A binder for this site on a bacterial 4-oxalocrotonate tautomerase domain-containing protein faced a mixed chemical problem. Aromatic and aliphatic side chains lay among acidic residues and loops with exposed backbone, so covering the greasy parts risked cutting polar groups off from water without giving them new partners.

The target sequence: MPFIHIKSLPFEQPRDISEILQRITEDFSNVSGIDKQHITVTWDLLSAGHYAVAGEVSEFQPESAHPLLVEMLLPDFNSREAIGEYIKAVAESLSRHAQIPINNLFVNCHLARSGQVFDAGEMVHW

The starting binder, a nanobody: DVQLQASGGGSVQAGGSLRLSCVASQNISSFYFMGWYRQVPGSQRERVALIAARNTKYAGSVEGRFTISRDNAKNSIYLQMNNLKPEDSAVYYCRAYDGRYYWGQGTQVTVSS

Backbone model:
Amino acid sequence: MPFIHIKSLPFEQPRDISEILQRITEDFSNVSGIDKQHITVTWDLLSAGHYAVAGEVSEFQPESAHPLLVEMLLPDFNSREAIGEYIKAVAESLSRHAQIPINNLFVNCHLARSGQVFDAGEMVHW
Amino acid sequence: DVQLQASGGGSVQAGGSLRLSCVASQNISSFYFMGWYRQVPGSQRERVALIAARNTKYAGSVEGRFTISRDNAKNSIYLQMNNLKPEDSAVYYCRAYDGRYYWGQGTQVTVSS
């Protein structure tokens, strides 16, 4: 952890998703001071038409109306201020490298409690 | 393999101060979090303080009296312990996590009334 999960429709103009994931990892590491070995970023491409906003569907990822959906998971030892900085870092990095208007992103953060994570073969307590 | 060397324990009168040090054998910026734990015989280890990037957390019993800090250049974390009480007497352990847990050897802190 941190865990960053991105969902979007397919892009009509293709993006190099693998490169974008690498850039997000680097940008987030630089802003947070968290070593990149601890950062996980995933990107799910939804099937065309499998994303409705206000009842409207789209075949491709538009620049408006269908925000890219981002869910983050962080330990609950992070302060409110740090969480806010991390959310902004992800949004800005994703917008820049995926060429998506920053107004078309939705980023939410969930906190994991100590003792409610299993990682690398062990229960994690902080 | 990762080695954590804790030091700075000792005996002190109530109201006194001690500073614990923990030196890592590798670059501490690679750890996701580090911290100080303590154990009284017959009890489980309890978290005293934690540092992760720019976040710190403390046990309620030590907040305002103890300060955790980090020096990346020296691969070290510290615990400044002020206004010590007999209840603070314990073996103190440093800990690091990078996907695996690493524990330092304990250093004894004894606070007499």

All structures and binding effects described here came from computation, and none was measured. Residues are numbered sequentially along each chain, without an antibody numbering scheme. Each round added mutations to the template, the best design up to that point.

## Round 1: A53G and R95K

The predicted effect of A53G in CDR2 and R95K in CDR3 was positive. Lys95 kept the arginine's hydrogen bond to the backbone of target His125, and Gly53, like alanine, only grazed the target around Ser32 and Ile34.

Their neighbours changed more. Binder Arg54 traded a salt bridge with target Glu85 for hydrogen bonds to the backbone of Asn30 and Ser32, while binder Asn55 left target Asn78 and bonded to the backbone of Phe77. Glycine may have let CDR2 settle differently, though neither mutation was tested alone. Both entered the template.

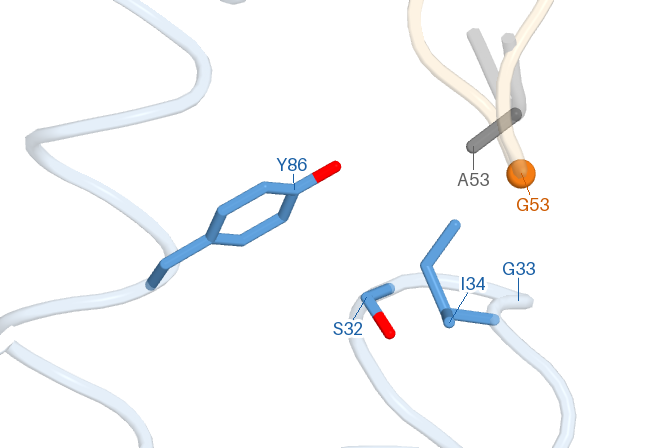
A53G beside target Ser32, Gly33, Ile34 and Tyr86, with the old side chain in gray, the new in orange and target residues in blue. These views use one predicted model apiece and draw its polar contacts as dashes; the text counts only contacts that most of the models share.

## Round 2: Y32V and Y97I

Pairing Y32V in CDR1 with Y97I in CDR3 had a strongly negative predicted effect. In the template, Tyr32 hydrogen-bonded to the backbone of target Met1 and nestled among Met1, Pro2, Ile34, His38, Pro75 and Phe77. Binder Tyr97 bonded to target Asp119 and rested on Val124. The mutant could not be placed reliably, plausibly because these short branched side chains offered neither a ring nor a hydroxyl.

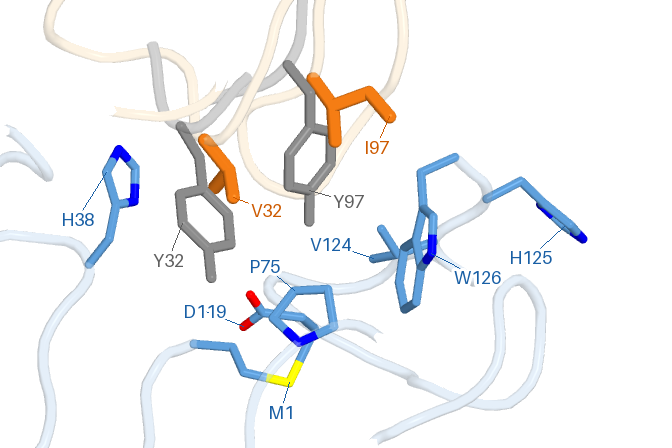
Y32V and Y97I with target Met1, His38, Pro75, Asp119 and Val124.

## Round 3: Y32H, Y97G and G99S

Y32H, Y97G and G99S together were also strongly negative in the prediction, and no trustworthy bound structure emerged. Gly99 in CDR3 had only brushed target Ala120, so losing both tyrosines was the likelier cause. A smaller polar ring at position 32 did not rescue this combination.

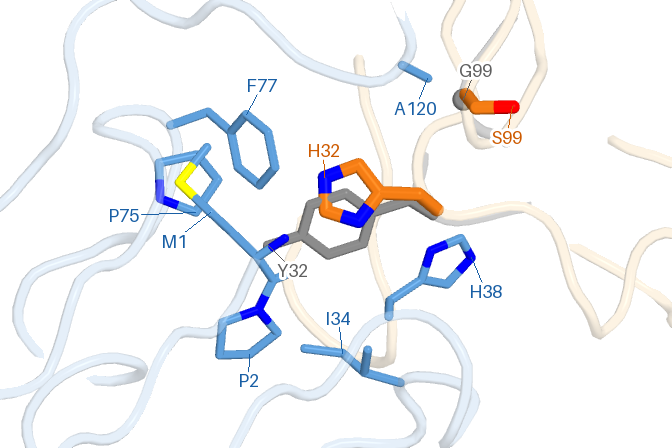
Y32H and G99S with target Met1, Pro2, His38, Phe77 and Ala120.

## Round 4: F31V and G99L

F31V in CDR1 and G99L had an essentially neutral predicted effect and were not kept. Position 31 stayed marginal to target His38. Leu99 settled against target Ala120 and binder Asp98 gained a hydrogen bond to His38, but binder Tyr32 lost contact with target Phe77. The gains and loss may have cancelled.

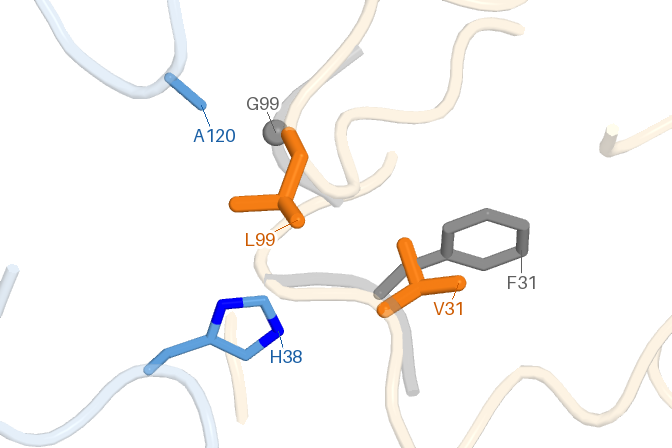
G99L and F31V with target His38 and Ala120.

## Round 5: S30H, Y32R and G99K

For S30H, Y32R and G99K, the predicted effect was negative. His30 preserved a backbone hydrogen bond to target His38, and Lys99 leaned on target Ala120. Arg32 formed a salt bridge with target Asp119 but retained only His38 among the tyrosine's partners. The new charge pair apparently could not repay the lost packing and the bond to Met1.

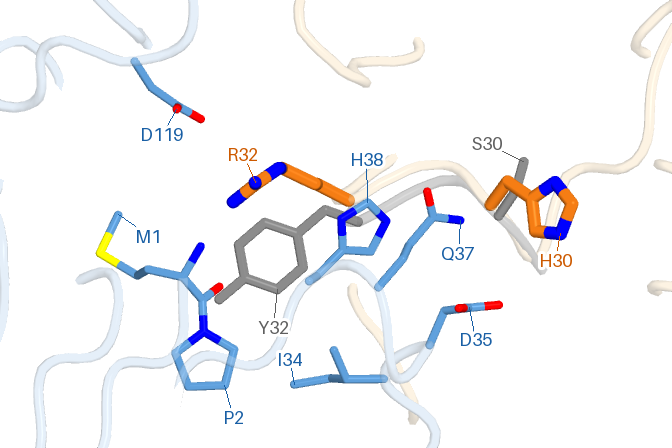
Y32R and S30H with target Met1, Ile34, Gln37, His38 and Asp119.

## Round 6: F31I and G53L

Combining F31I with G53L gave a large negative predicted effect. Ile31 had no stable contact, while Leu53 pressed against target Gly33 and Ile34. Binder Arg54 and Asn55 lost the bonds to target backbone gained in round 1 and returned to their earlier partners. That reversal suggested that bulk at position 53 held CDR2 out of its better arrangement.

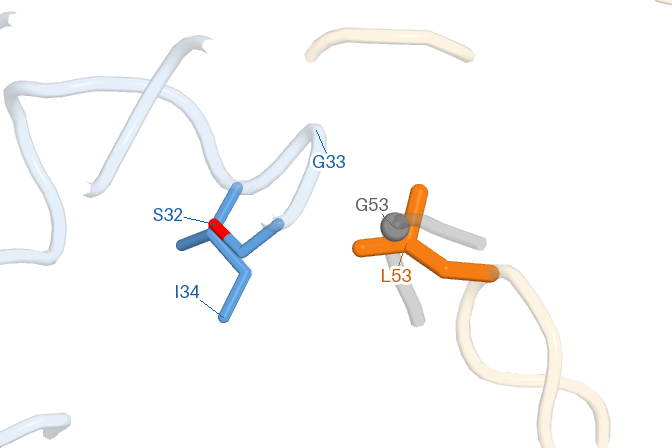
G53L with target Ser32, Gly33 and Ile34.

## Round 7: Y32W, L50P and G53Y

The prediction for Y32W, L50P and G53Y was strongly negative. With no dependable model of the complex, the cause remained open. Tryptophan may have overfilled the tyrosine's space, Tyr53 may have crowded CDR2, and proline could have distorted the strand where Leu50 had met target Phe77.

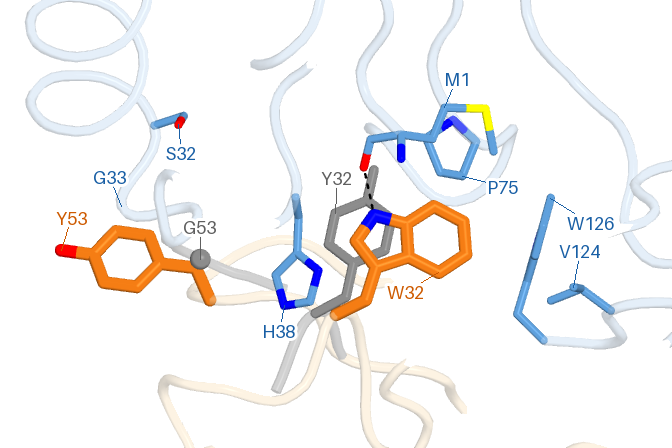
Y32W and G53Y with target Met1, Ser32, Gly33, His38 and Pro75.

## Round 8: N55V

On its own, N55V in CDR2 had a positive predicted effect and joined the template. Asn55 had hydrogen-bonded to target Ser79 and the backbone of Phe77, and lain against Ala82. Valine only skimmed target Phe77, Asn78, Ala82 and Tyr86, so the contacts did not explain the gain. Perhaps asparagine's bonds had not repaid the cost of stripping water from its amide in this partly hydrophobic spot.

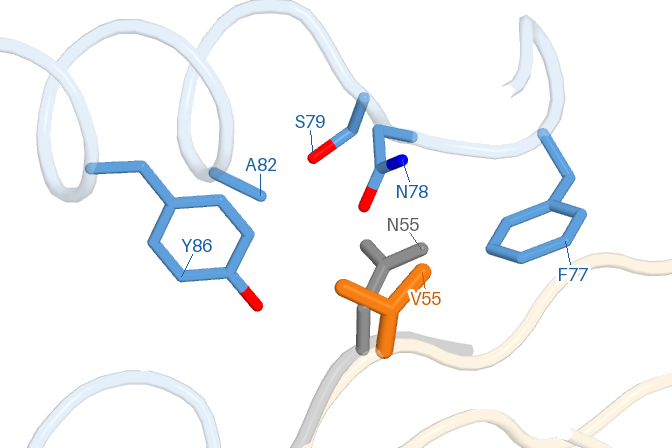
N55V with target Phe77, Asn78, Ser79, Ala82 and Tyr86.

## Round 9: I28V, R54V and Y101S

I28V, R54V and Y101S, one in each CDR, were predicted to have a positive effect, and all were carried forward. Position 28 made no lasting contact before or after. Val54 gave up arginine's bonds to the backbone of target Asn30 and Val31, but kept the backbone-to-backbone bond with Ser32 and packed against that residue.

Ser101 exchanged the tyrosine's contacts with target Val124 and His125 for a hydrogen bond from its own backbone to Glu122. Smaller side chains seemed sufficient here, although no single mutation could be credited.

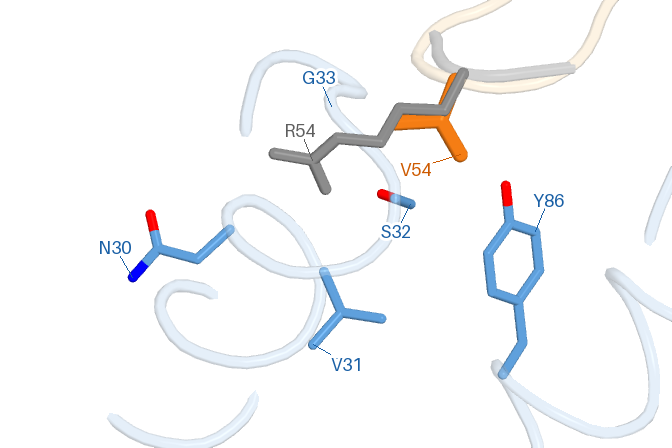
R54V with target Asn30, Val31, Ser32, Gly33 and Tyr86.

## Round 10: K57D

Reversing a CDR2 charge with K57D was about neutral in the prediction, so lysine stayed. Both side chains lay against target Phe77, suggesting that this contact depended little on the sign of the charge.

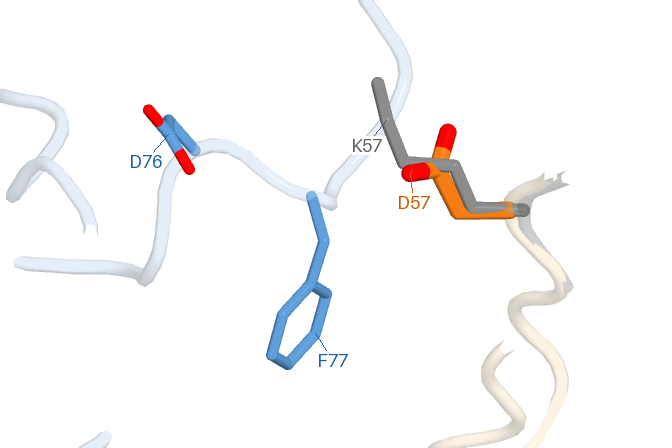
K57D with target Asp76 and Phe77.

## Round 11: Y32I, L50F and Y97L

A strongly negative predicted effect followed Y32I, L50F and Y97L. Ile32 reached only target His38, Phe50 kept target Phe77 but lost Trp126, and Leu97 kept target Val124 but could not bond to Asp119. Binder Ser30, Arg47 and Lys57 also lost contacts. Hydrophobicity alone seemed a poor substitute for the original shapes and hydroxyls.

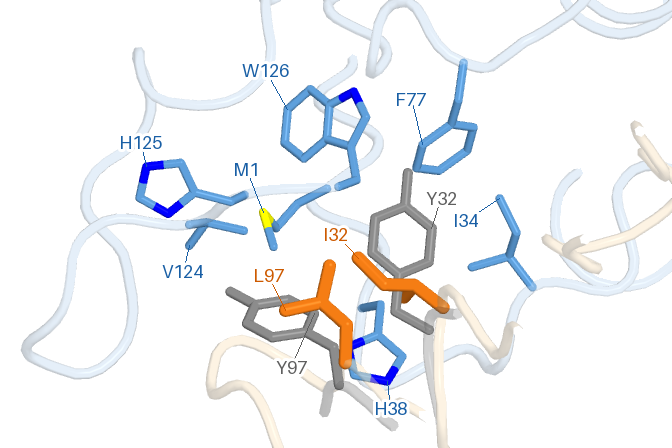
Y32I and Y97L with target Met1, His38, Phe77, Val124 and Trp126.

## Round 12: F33M

The single CDR1 mutation F33M had a negative predicted effect. Phe33 had spanned target Phe77 and Trp126, whereas methionine reached only Trp126. Binder Leu50 also lost Trp126, although binder Tyr32 picked up Phe77. A rigid, flat ring probably fitted these two aromatics better than a flexible chain did.

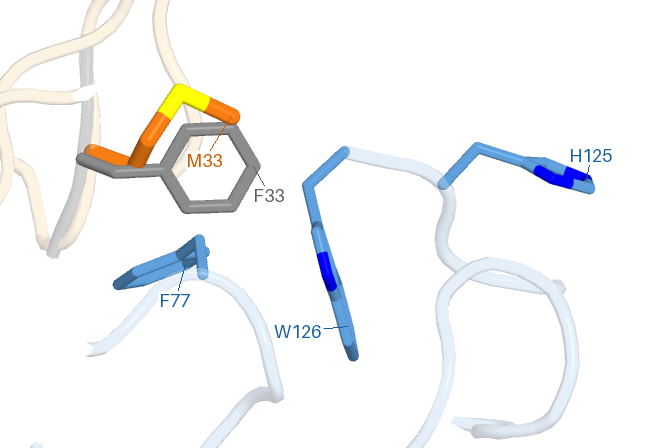
F33M with target Phe77, His125 and Trp126.

## Round 13: V54R, K57D and S101D

Together, V54R, K57D and S101D left the prediction roughly unchanged, and the template stood. Arg54 recovered its bonds to the backbone of target Asn30 and Val31, and Asp57 stayed against target Phe77. Asp101 sat near the negative charge of target Glu122, a repulsion that may have offset any benefit.

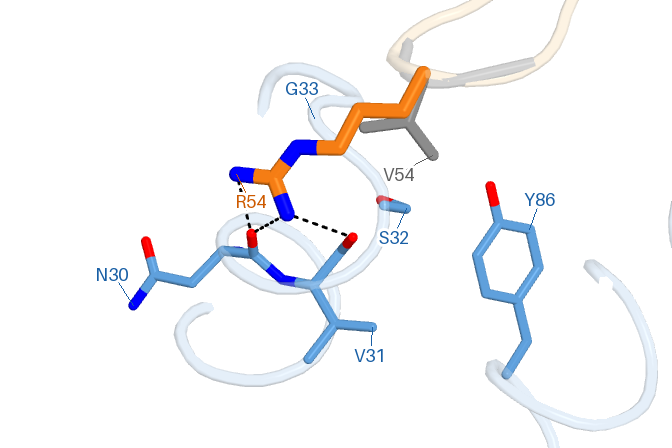
V54R with target Asn30, Val31, Ser32, Gly33 and Tyr86.

## Round 14: R100I

R100I in CDR3 had no appreciable predicted effect and was dropped. Arginine had only just reached target Glu122, and isoleucine found no consistent partner, so there was probably little to lose.

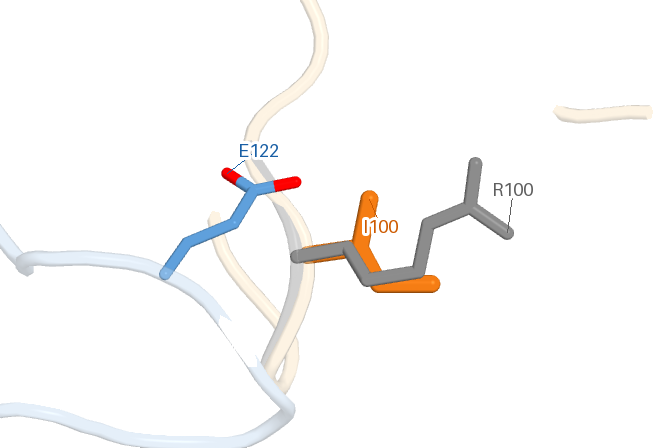
R100I with target Glu122.

## Round 15: S30G, Y32A and R100K

With S30G, Y32A and R100K, the predicted effect was negative. Gly30 retained its backbone bonds to target Gln37 and His38, and Lys100 remained at the fringe of target Glu122. Ala32 held on to His38 but lost target Met1, Pro2, Ile34 and Pro75, making the missing tyrosine the likeliest cause.

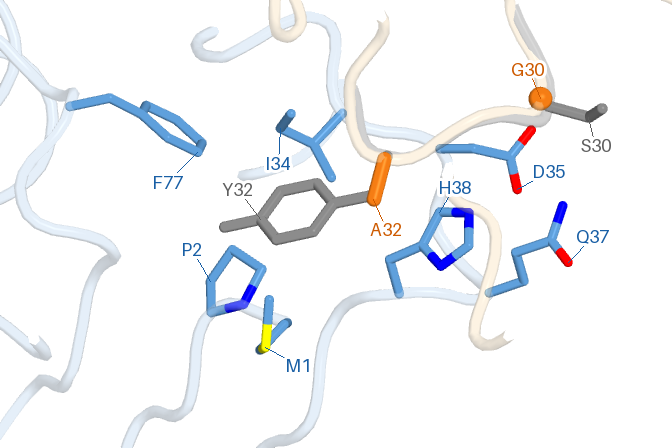
Y32A and S30G with target Met1, Pro2, Ile34, Gln37 and His38.

## Round 16: A52Y

A52Y in CDR2 produced a large negative predicted effect. Alanine had rested against target Phe77, and tyrosine kept that contact while adding Asn78. The contacts alone did not account for the drop, but a large ring may have strained a space suited to a methyl group.

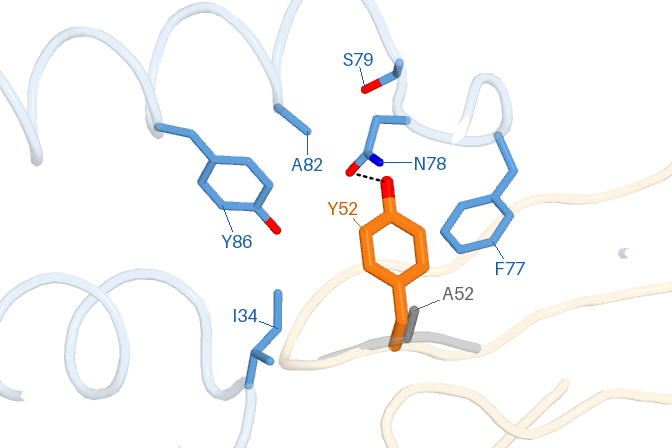
A52Y with target Ile34, Phe77, Asn78, Ala82 and Tyr86.

## What the predictions favored

The best design was the template from round 9, carrying I28V, A53G, R54V, N55V, R95K and Y101S. Their combined predicted effect relative to the start was strongly positive, and the interface was modelled with confidence.

Its sequence: DVQLQASGGGSVQAGGSLRLSCVASQNVSSFYFMGWYRQVPGSQRERVALIAGVVTKYAGSVEGRFTISRDNAKNSIYLQMNNLKPEDSAVYYCKAYDGRSYWGQGTQVTVSS

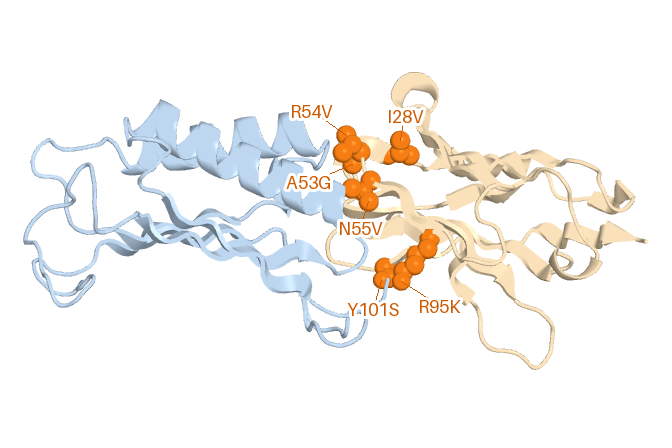
The whole final complex, with the target in pale blue, the binder in pale orange and side chains that differ from the start as orange spheres.

The predictions favored an aromatic core on the binder. Tyr32 filled the space around target Met1, Pro2, Ile34, His38 and Pro75, Phe33 bridged target Phe77 and Trp126, and Tyr97 linked target Asp119 and Val124. Only Phe33 was tested alone. Every design lacking Tyr32 fared worse but carried other mutations, and Tyr97 was only ever replaced along with it.

Around that core, binder Leu50 and framework Arg47 met target Trp126, and Lys95 bonded to the backbone of target His125. In CDR2 the models favored compact residues: alanine at 52, probably glycine at 53, and valine over asparagine at 55. Binder positions 30, 54 and 101 bonded through their backbones, while 31, 57, 99 and 100 tolerated some change without benefit.

For better predicted binding, the pattern was to keep the three rings and both tyrosine hydroxyls, avoid trading them for aliphatic or charged side chains, and keep bulk away from binder positions 52 and 53, even where it added contacts.